Antibody Fv design against an archaeal S26 family signal peptidase

A phenylalanine on one of the target's strands stood at the center of the binding site, with hydrophobic residues beside it and lysines and arginines around them. The target was an S26 family signal peptidase from a Candidatus Aenigmatarchaeota archaeon, and the binder was an antibody Fv. All complexes described here were computed models, and all binding outcomes were predictions, not measurements.

Target sequence: MLPLSRYRVTGRSMEPNFFDGDYVIAFSYIFNKPKIGDVIVFKKGKMFLIKRIEKAGDIKIVVTGDNSKNKFIVYKKDILGKVISRI

Starting Fv: VH: EVQLVESGGGLIQPGGSLRLSCSASEFIFSLFPMTWVRQAPGKGLEWVSIIDFGGSTDYADSVKGRFSISRDDSRNTLYLQMNSLRAEDTAVYYCARVEALVGDPQPITIFEIWGQGTMVTVSS VL: QSALTQPPSASGSPGQSVTISCTGTRSNIGRYNYVSWYQQHPGKAPKLIISEVSKRPSGVPARFSGSKSGNRASLTVSGLQTEDEADYYCSSPTDSGSYVVFGTGTKVTVL

Co-folded model of the target and the binder:
């Protein structure tokens, strides 16, 4: 498995930092650990979500959108990577 | 030009096995989920299987336990291992590149680029 | 697992409009705004022409448009041309069983 993945952003939950139709590249956490402020892509069931880390525990991570107040509990095993580039 | 080329189809007896390949070119294969969709002669499209870039897989109930999807990112190739083949598996098998979406909670189901297909015939 | 229901055929003369329905349930079309439409010419692979109910990929002519209301999606081909003669399939994510469900297909004939 390579550490990179590419996504097209949908919706407005990450405005003003990411807009609907933006393309992003995510890099998996193979050399570092998730940190508060990181923007991550994670899998929930059959879906991919993009959110910012608000709280980072040992097993659980709390994330939220930049333009939304909805919070999610994310397990580290479900994280696909940290957004490192918008293209 | 982005291209997907399937191969490995043919005539096989019921109970037999066959491995399909899908070679990808002109894009970074590892960045995309990939899927197999089949079409029996004169019939419509039926989703078969999907694999994401994290290696997570899913299968239609009709093939679960008999088919196995895999990918080799170093060779830009998608595979479908088909075991315990039945007459109802007779179809053209297409591979397709999936547009991975991220944002609001929505399933990934957009099949943006398709290969031309490879024919599998399961007959005595 | 039930396919999405489409009329088996539709026809029109060059320049006319043809609308194809795609009827599902609350567990698929009614729940998700991710209806896709695929065009398939005889002997060829399917080609994506509409995604996300109404979005056209680059290179798809503006005469193709999509919409959705409740459990039903529609594809409209306006200004019908001879090259539009093909089979058309809708698809949707579904809560039940499969990852995605396809429609039964509609053969469009240009008269």
């Amino acid at each position: 498995m390579l550490p990179l993945s590419r996504y097209r952003v949908t919706g407005r939950s990450m405005e003003p930092n990411f807009f609907d139709g933006d393309y992003v590249i995510a890099f998996s956490y193979i050399f570092n650990k998730p940190k508060i402020g990181d923007v991550i892509v994670f899998k929930k069931g059959k879906m991919f979500l993009i959110k910012r880390i608000e709280k980072a525990g040992d097993i659980k991570i709390v994330v939220t959108g930049d333009n939304s107040k909805n919070k999610f509990i994310v397990y580290k095993k479900d994280i696909l990577g940290k957004v490192i580039s918008r293209i | 030009e982005v291209q997907l080329v399937e191969s490995g189809g043919g005539l096989i007896q019921p109970g037999g096995s066959l491995r399909l390949s899908c070679s990808a070119s002109e894009f970074i294969f590892s960045l995309f989920p990939m899927t197999w969709v089949r079409q029996a002669p004169g019939k419509g499209l039926e989703w078969v299987s999907i694999i994401d870039f994290g290696g997570s897989t899913d299968y239609a109930d009709s093939v679960k336990g008999r088919f196995s999807i895999s990918r080799d990112d170093s060779r830009n190739t998608l595979y479908l291992q088909m075991n315990s083949l039945r007459a109802e598996d007779t179809a053209v098998y297409y591979c397709a590149r999936v547009e991975a979406l991220v944002g609001d909670p929505q399933p990934i189901t957009i099949f943006e680029i398709w290969g031309q297909g490879t024919m599998v015939t399961v007959s005595s | 697992q039930s396919a999405l229901t489409q009329p088996p055929s539709a026809s029109g003369s060059p320049g006319q409009s043809v609308t194809i329905s795609c009827t599902g349930t609350r567990s698929n079309i009614g729940r998700y705004n991710y209806v896709s439409w695929y065009q398939q010419h005889p002997g060829k692979a399917p080609k994506l022409i509409i995604s996300e109910v109404s979005k056209r990929p680059s290179g798809v002519p503006a005469r193709f448009s999509g919409s959705k209301s409740g459990n039903r999606a529609s594809l409209t081909v306006s200004g019908l041309q001879t090259e539009d003669e093909a089979d058309y399939y809708c698809s949707s994510p579904t809560d039940s069983g499969s990852y995605v469900v396809f429609g039964t297909g509609t053969k469009v004939t240009v008269l």

HC and LC mark the binder's heavy and light chains, each numbered sequentially and not by an antibody scheme. Residues without a chain label belong to the target. Each mutant was made from the parent sequence, meaning the best design up to that point.

In the starting model, CDR-H3 formed backbone hydrogen bonds with Arg8, Thr10 and the central phenylalanine, Phe48. CDR-H1 lay against Leu4, Ser5 and Arg6, while CDR-H2 reached Tyr7, Phe48, Lys43 and Lys46. The light chain met Arg8, Asp20 and Lys46.

HC D58S/G103L: a far worse binder, by prediction. In the parent, HC Asp58 in CDR-H2 formed a salt bridge with Lys46, and HC Gly103 in CDR-H3 bonded to the backbone of Phe48. The mutant could not be placed reliably on the target. Either the lost charge or a bulky leucine crowding the backbone pairing could have been responsible.

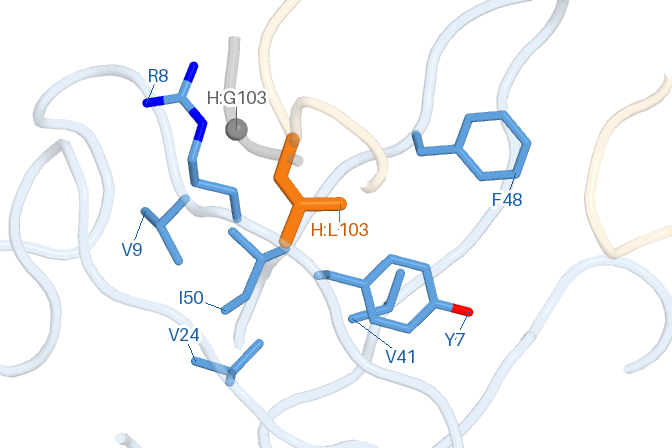
HC G103L near target Tyr7, Phe48 and Ile50, with the old side chain in gray, the new one in orange and target residues in blue. The close-ups each come from a single predicted structure, whose polar contacts are dashed; the text goes by what most predictions agree on, which may be fewer bonds.

Carrying HC L101I, the binder was predicted to interact more weakly with the target than the parent sequence did. HC Leu101 in CDR-H3 had rested against Arg8 and Thr10. Isoleucine branches closer to the backbone and may have fitted this version of the loop less well, but the model was too uncertain to show its contacts.

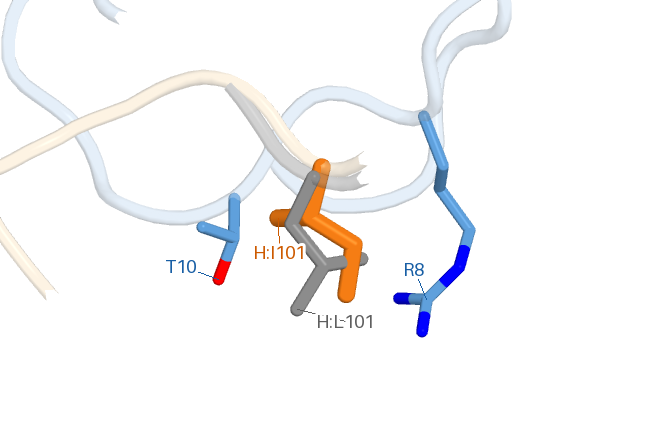
HC L101I beside target Arg8 and Thr10.

Computed for HC V102A/D104E: tighter binding to the target. In CDR-H3, HC Val102 had touched a hydrophobic patch made of Tyr7, Val9, Val41, Phe48, Leu49 and Ile50. Alanine reached only Tyr7, Phe48 and Ile50, but kept the backbone pairing with Arg8 and Thr10. HC Asp104 had merely grazed the target, whereas glutamate lay against Gly11 and made a backbone hydrogen bond with Thr10. HC Pro105 lost contact with Met47. The loop may have settled better along the target's backbone, although neither replacement was tested alone. This mutant became the parent sequence.

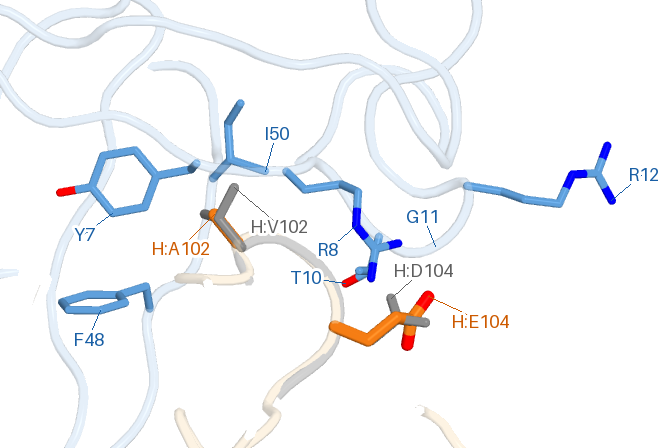
HC V102A/D104E with target Tyr7, Thr10, Gly11, Phe48 and Ile50.

HC A102L, compared with the parent sequence, was predicted to reduce affinity sharply. HC Ala102 had fitted against Tyr7, Phe48 and Ile50, and no dependable arrangement emerged for leucine. A larger side chain plausibly disturbed the close approach of the loop, and alanine stayed.

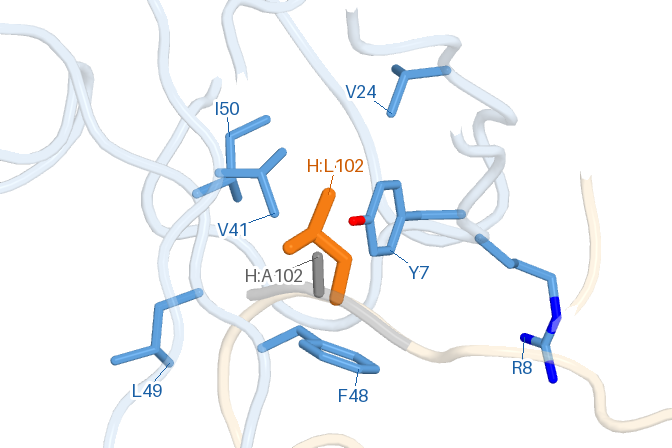
HC A102L among target Tyr7, Val41, Phe48 and Ile50.

The prediction for LC G97L was essentially no effect on affinity. Glycine at this CDR-L3 position only brushed Lys46, and so did leucine. HC Pro105 regained its contact with Met47 without evident benefit, and the replacement was not kept.

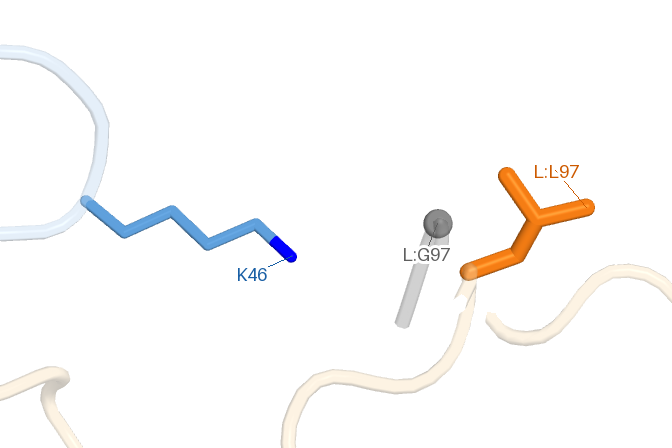
LC G97L near target Lys46.

HC I108S/LC S98D: a far better binder in the prediction. HC Ile108 in CDR-H3 had leaned on Phe48, and LC Ser98 in CDR-L3 had made a backbone hydrogen bond to Lys46. The new residues hardly reached those partners, while HC Glu104 gained packing against Thr10. These contacts did not readily explain so large a gain. Aspartate may have suited the nearby positive charge, or serine may have let CDR-H3 relax. Both replacements entered the parent sequence.

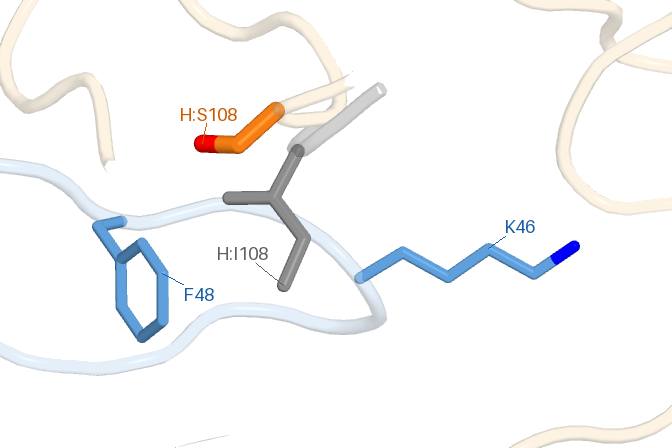
HC I108S with target Lys46 and Phe48.

With HC G103S, the modeled interaction was far weaker than that of the parent sequence. Serine retained glycine's backbone hydrogen bond with Phe48 and added contact with Thr10, so the contacts gave no reason for the loss. The position may need a backbone shape or a tight fit that glycine allows most easily.

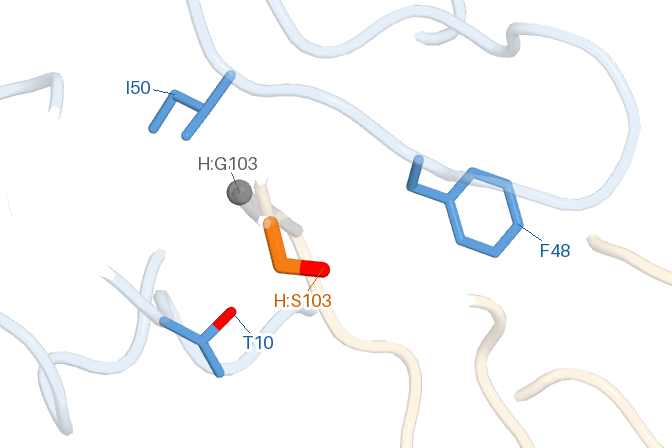
HC G103S beside target Thr10, Phe48 and Ile50.

Computed for HC L31Q/LC D98N: much weaker binding. HC Leu31 in CDR-H1 had covered Leu4, Ser5 and Arg6, and LC Asp98 had sat just within reach of Lys46. The mutant gave no trustworthy complex. It both made a hydrophobic contact residue polar and removed a negative charge near a lysine, and the two effects could not be separated.

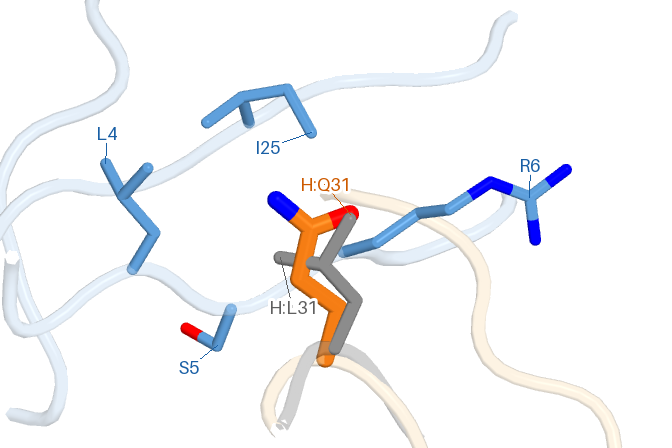
HC L31Q, laid onto the earlier design's pose, with target Leu4, Ser5, Arg6 and Ile25.

HC D52I, compared with the parent sequence, was predicted to enhance affinity. HC Asp52 in CDR-H2 had formed a salt bridge with Lys43 while touching Phe48. Isoleucine gave up the bridge and nestled against Phe48 and Lys46. An aromatic ring and the hydrocarbon stem of a lysine probably made better neighbors for a nonpolar side chain than for a carboxylate, which is costly to shield from water. The replacement was carried forward.

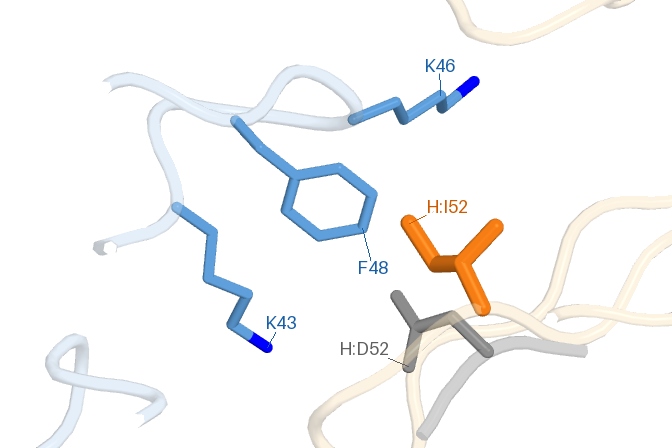
HC D52I with target Lys43, Lys46 and Phe48.

The prediction for HC A102I was a loss of affinity. Isoleucine extended alanine's contacts to Val9, Val41 and Leu49 and added a backbone hydrogen bond to Thr10, and LC Tyr99 gained a hydrogen bond to the Lys46 backbone. However, HC Gly103 lost its backbone bond with Phe48. The extra bulk seemed to cost more in loop fit than it returned in packing.

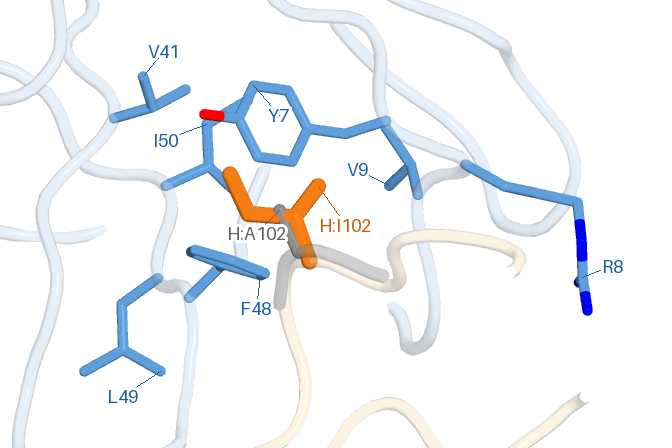
HC A102I among target Tyr7, Val9, Val41, Phe48, Leu49 and Ile50.

HC G103D/LC Y99T: a far worse binder, as modeled. HC Asp103 kept the backbone bond with Phe48 and added hydrogen bonds to Ser13 and the Ile50 backbone, along with a salt bridge to Lys51. In CDR-L3, threonine largely gave up the contact that LC Tyr99 had made with Lys46, and HC Pro107 no longer met Met47. The new polar contacts apparently could not pay for losing the glycine, the tyrosine or both.

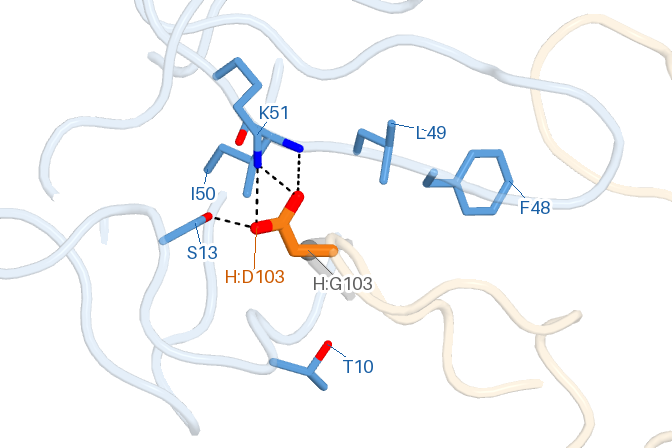
HC G103D with target Ser13, Phe48, Ile50 and Lys51.

Carrying HC S30G, the binder roughly matched the parent sequence in predicted binding. HC Ser30 in CDR-H1 had rested on Leu2. Glycine only skimmed Leu2 and Leu4, but neighboring HC Leu31 picked up contact with Leu2, perhaps making up the difference. Serine was retained.

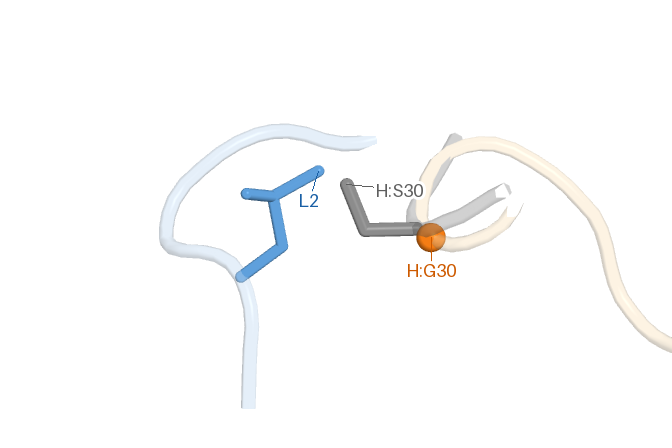
HC S30G beside target Leu2.

Computed for HC D58L/L101I: essentially unaltered binding. HC Leu58 traded the salt bridge with Lys46 for packing against the same lysine, and HC Ile101 touched Arg8 and Thr10 as leucine had. Because HC L101I alone had been unfavorable in the starting design, either the intervening changes made it tolerable or HC D58L offset its cost. The parent sequence stayed as it was.

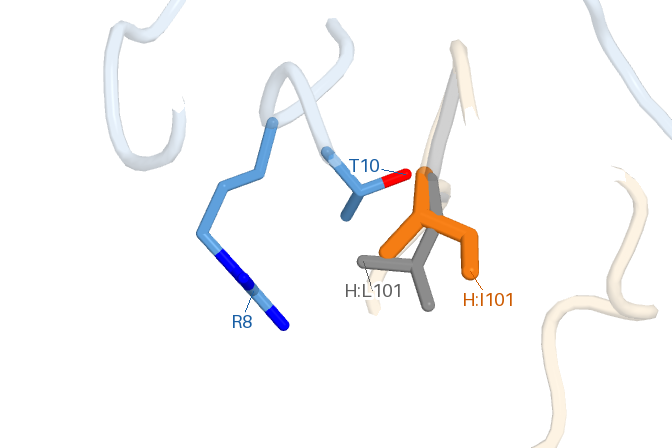
HC L101I with target Arg8 and Thr10.

HC I52Y/A102Q, relative to the parent sequence, was expected to reduce affinity greatly. HC Ile52 had contacted Lys46 and Phe48, and HC Ala102 had contacted Tyr7, Phe48 and Ile50. Both replacements put larger, more polar groups next to Phe48. Crowding was a plausible cause, but the mutant's placement was too doubtful to confirm it.

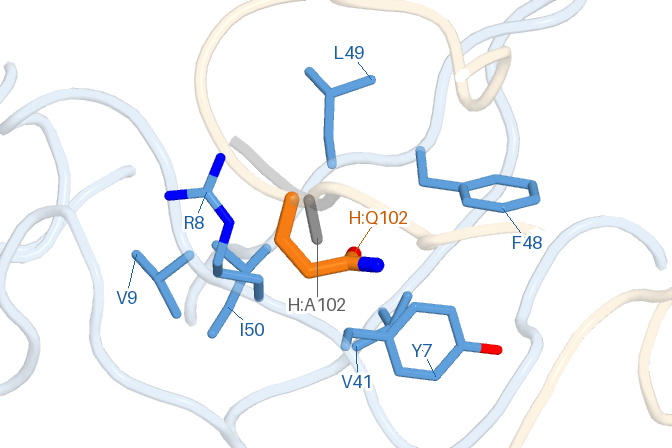
HC A102Q among target Tyr7, Val9, Phe48 and Ile50.

The prediction for HC A102L, now on the updated parent sequence, was a large loss of affinity. This time contacts could be read: leucine kept alanine's backbone pairing and also reached Val9, Val41 and Leu49. Elsewhere, HC Phe53 lost contact with Leu80 and HC Pro107 with Met47. This suggested that making room for leucine shifted other parts of the binder away from the target.

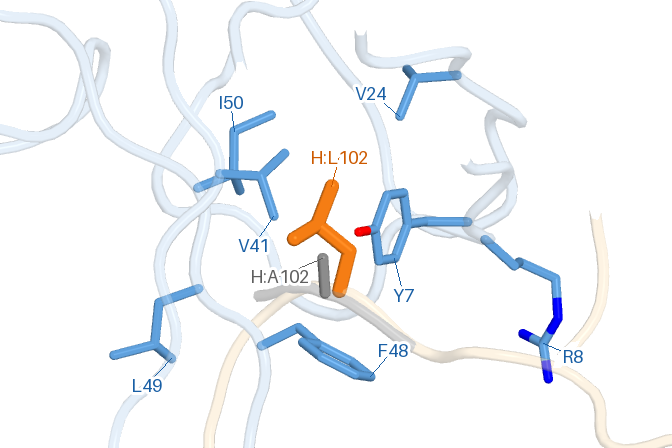
HC A102L with target Tyr7, Val24, Val41, Phe48, Leu49 and Ile50.

HC E99S: a worse binder, by prediction. HC Glu99 in CDR-H3 had formed a salt bridge with Arg8 and a hydrogen bond with Tyr23, whereas the short, neutral serine scarcely reached Arg6 and Arg8. HC Leu31 also lost contact with Arg6. A new salt bridge between HC Glu112 and Arg6 was apparently not enough to compensate.

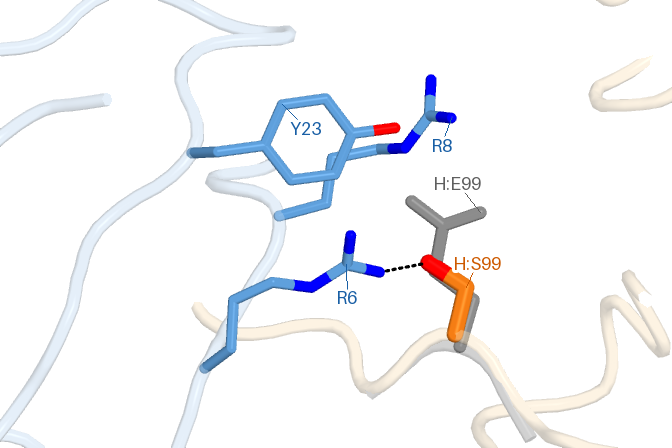
HC E99S with target Arg6, Arg8 and Tyr23.

The best design overall carried HC D52I/V102A/D104E/I108S and LC S98D. It was predicted to bind far better than the starting Fv, and its interface was modeled with confidence.

Final Fv: VH: EVQLVESGGGLIQPGGSLRLSCSASEFIFSLFPMTWVRQAPGKGLEWVSIIIFGGSTDYADSVKGRFSISRDDSRNTLYLQMNSLRAEDTAVYYCARVEALAGEPQPSTIFEIWGQGTMVTVSS VL: QSALTQPPSASGSPGQSVTISCTGTRSNIGRYNYVSWYQQHPGKAPKLIISEVSKRPSGVPARFSGSKSGNRASLTVSGLQTEDEADYYCSSPTDSGDYVVFGTGTKVTVL

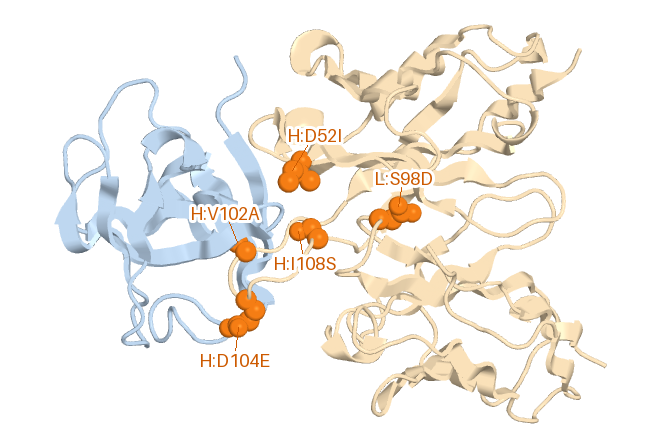
The whole final complex, with the target in pale blue, the binder in pale orange and the side chains that differ from the start as orange spheres.

Taken together, the predictions favored a CDR-H3 whose backbone, from HC Ala100 to HC Glu104, paired with target Arg8, Thr10 and Phe48. That stretch did best with a small alanine at HC 102 and glycine at HC 103, supported by glutamate at HC 99 facing Arg8 and Tyr23. Beside Phe48, hydrophobic isoleucine at HC 52 was preferred to a salt-bridging aspartate. Serine at HC 108 and aspartate at LC 98 were favored as a pair. HC Leu31 and LC Tyr99 supplied packing that appeared worth keeping, although each was changed only alongside another residue, while HC 30 and LC 97 tolerated the replacements tried.

The predictions argued against adding bulk at HC 102, putting a side chain on HC 103 or removing the acid at HC 99. At HC 102 and HC 103, larger residues repeatedly made more contacts yet gave weaker predicted binding, so a close backbone fit appeared to matter more than filling the hydrophobic patch.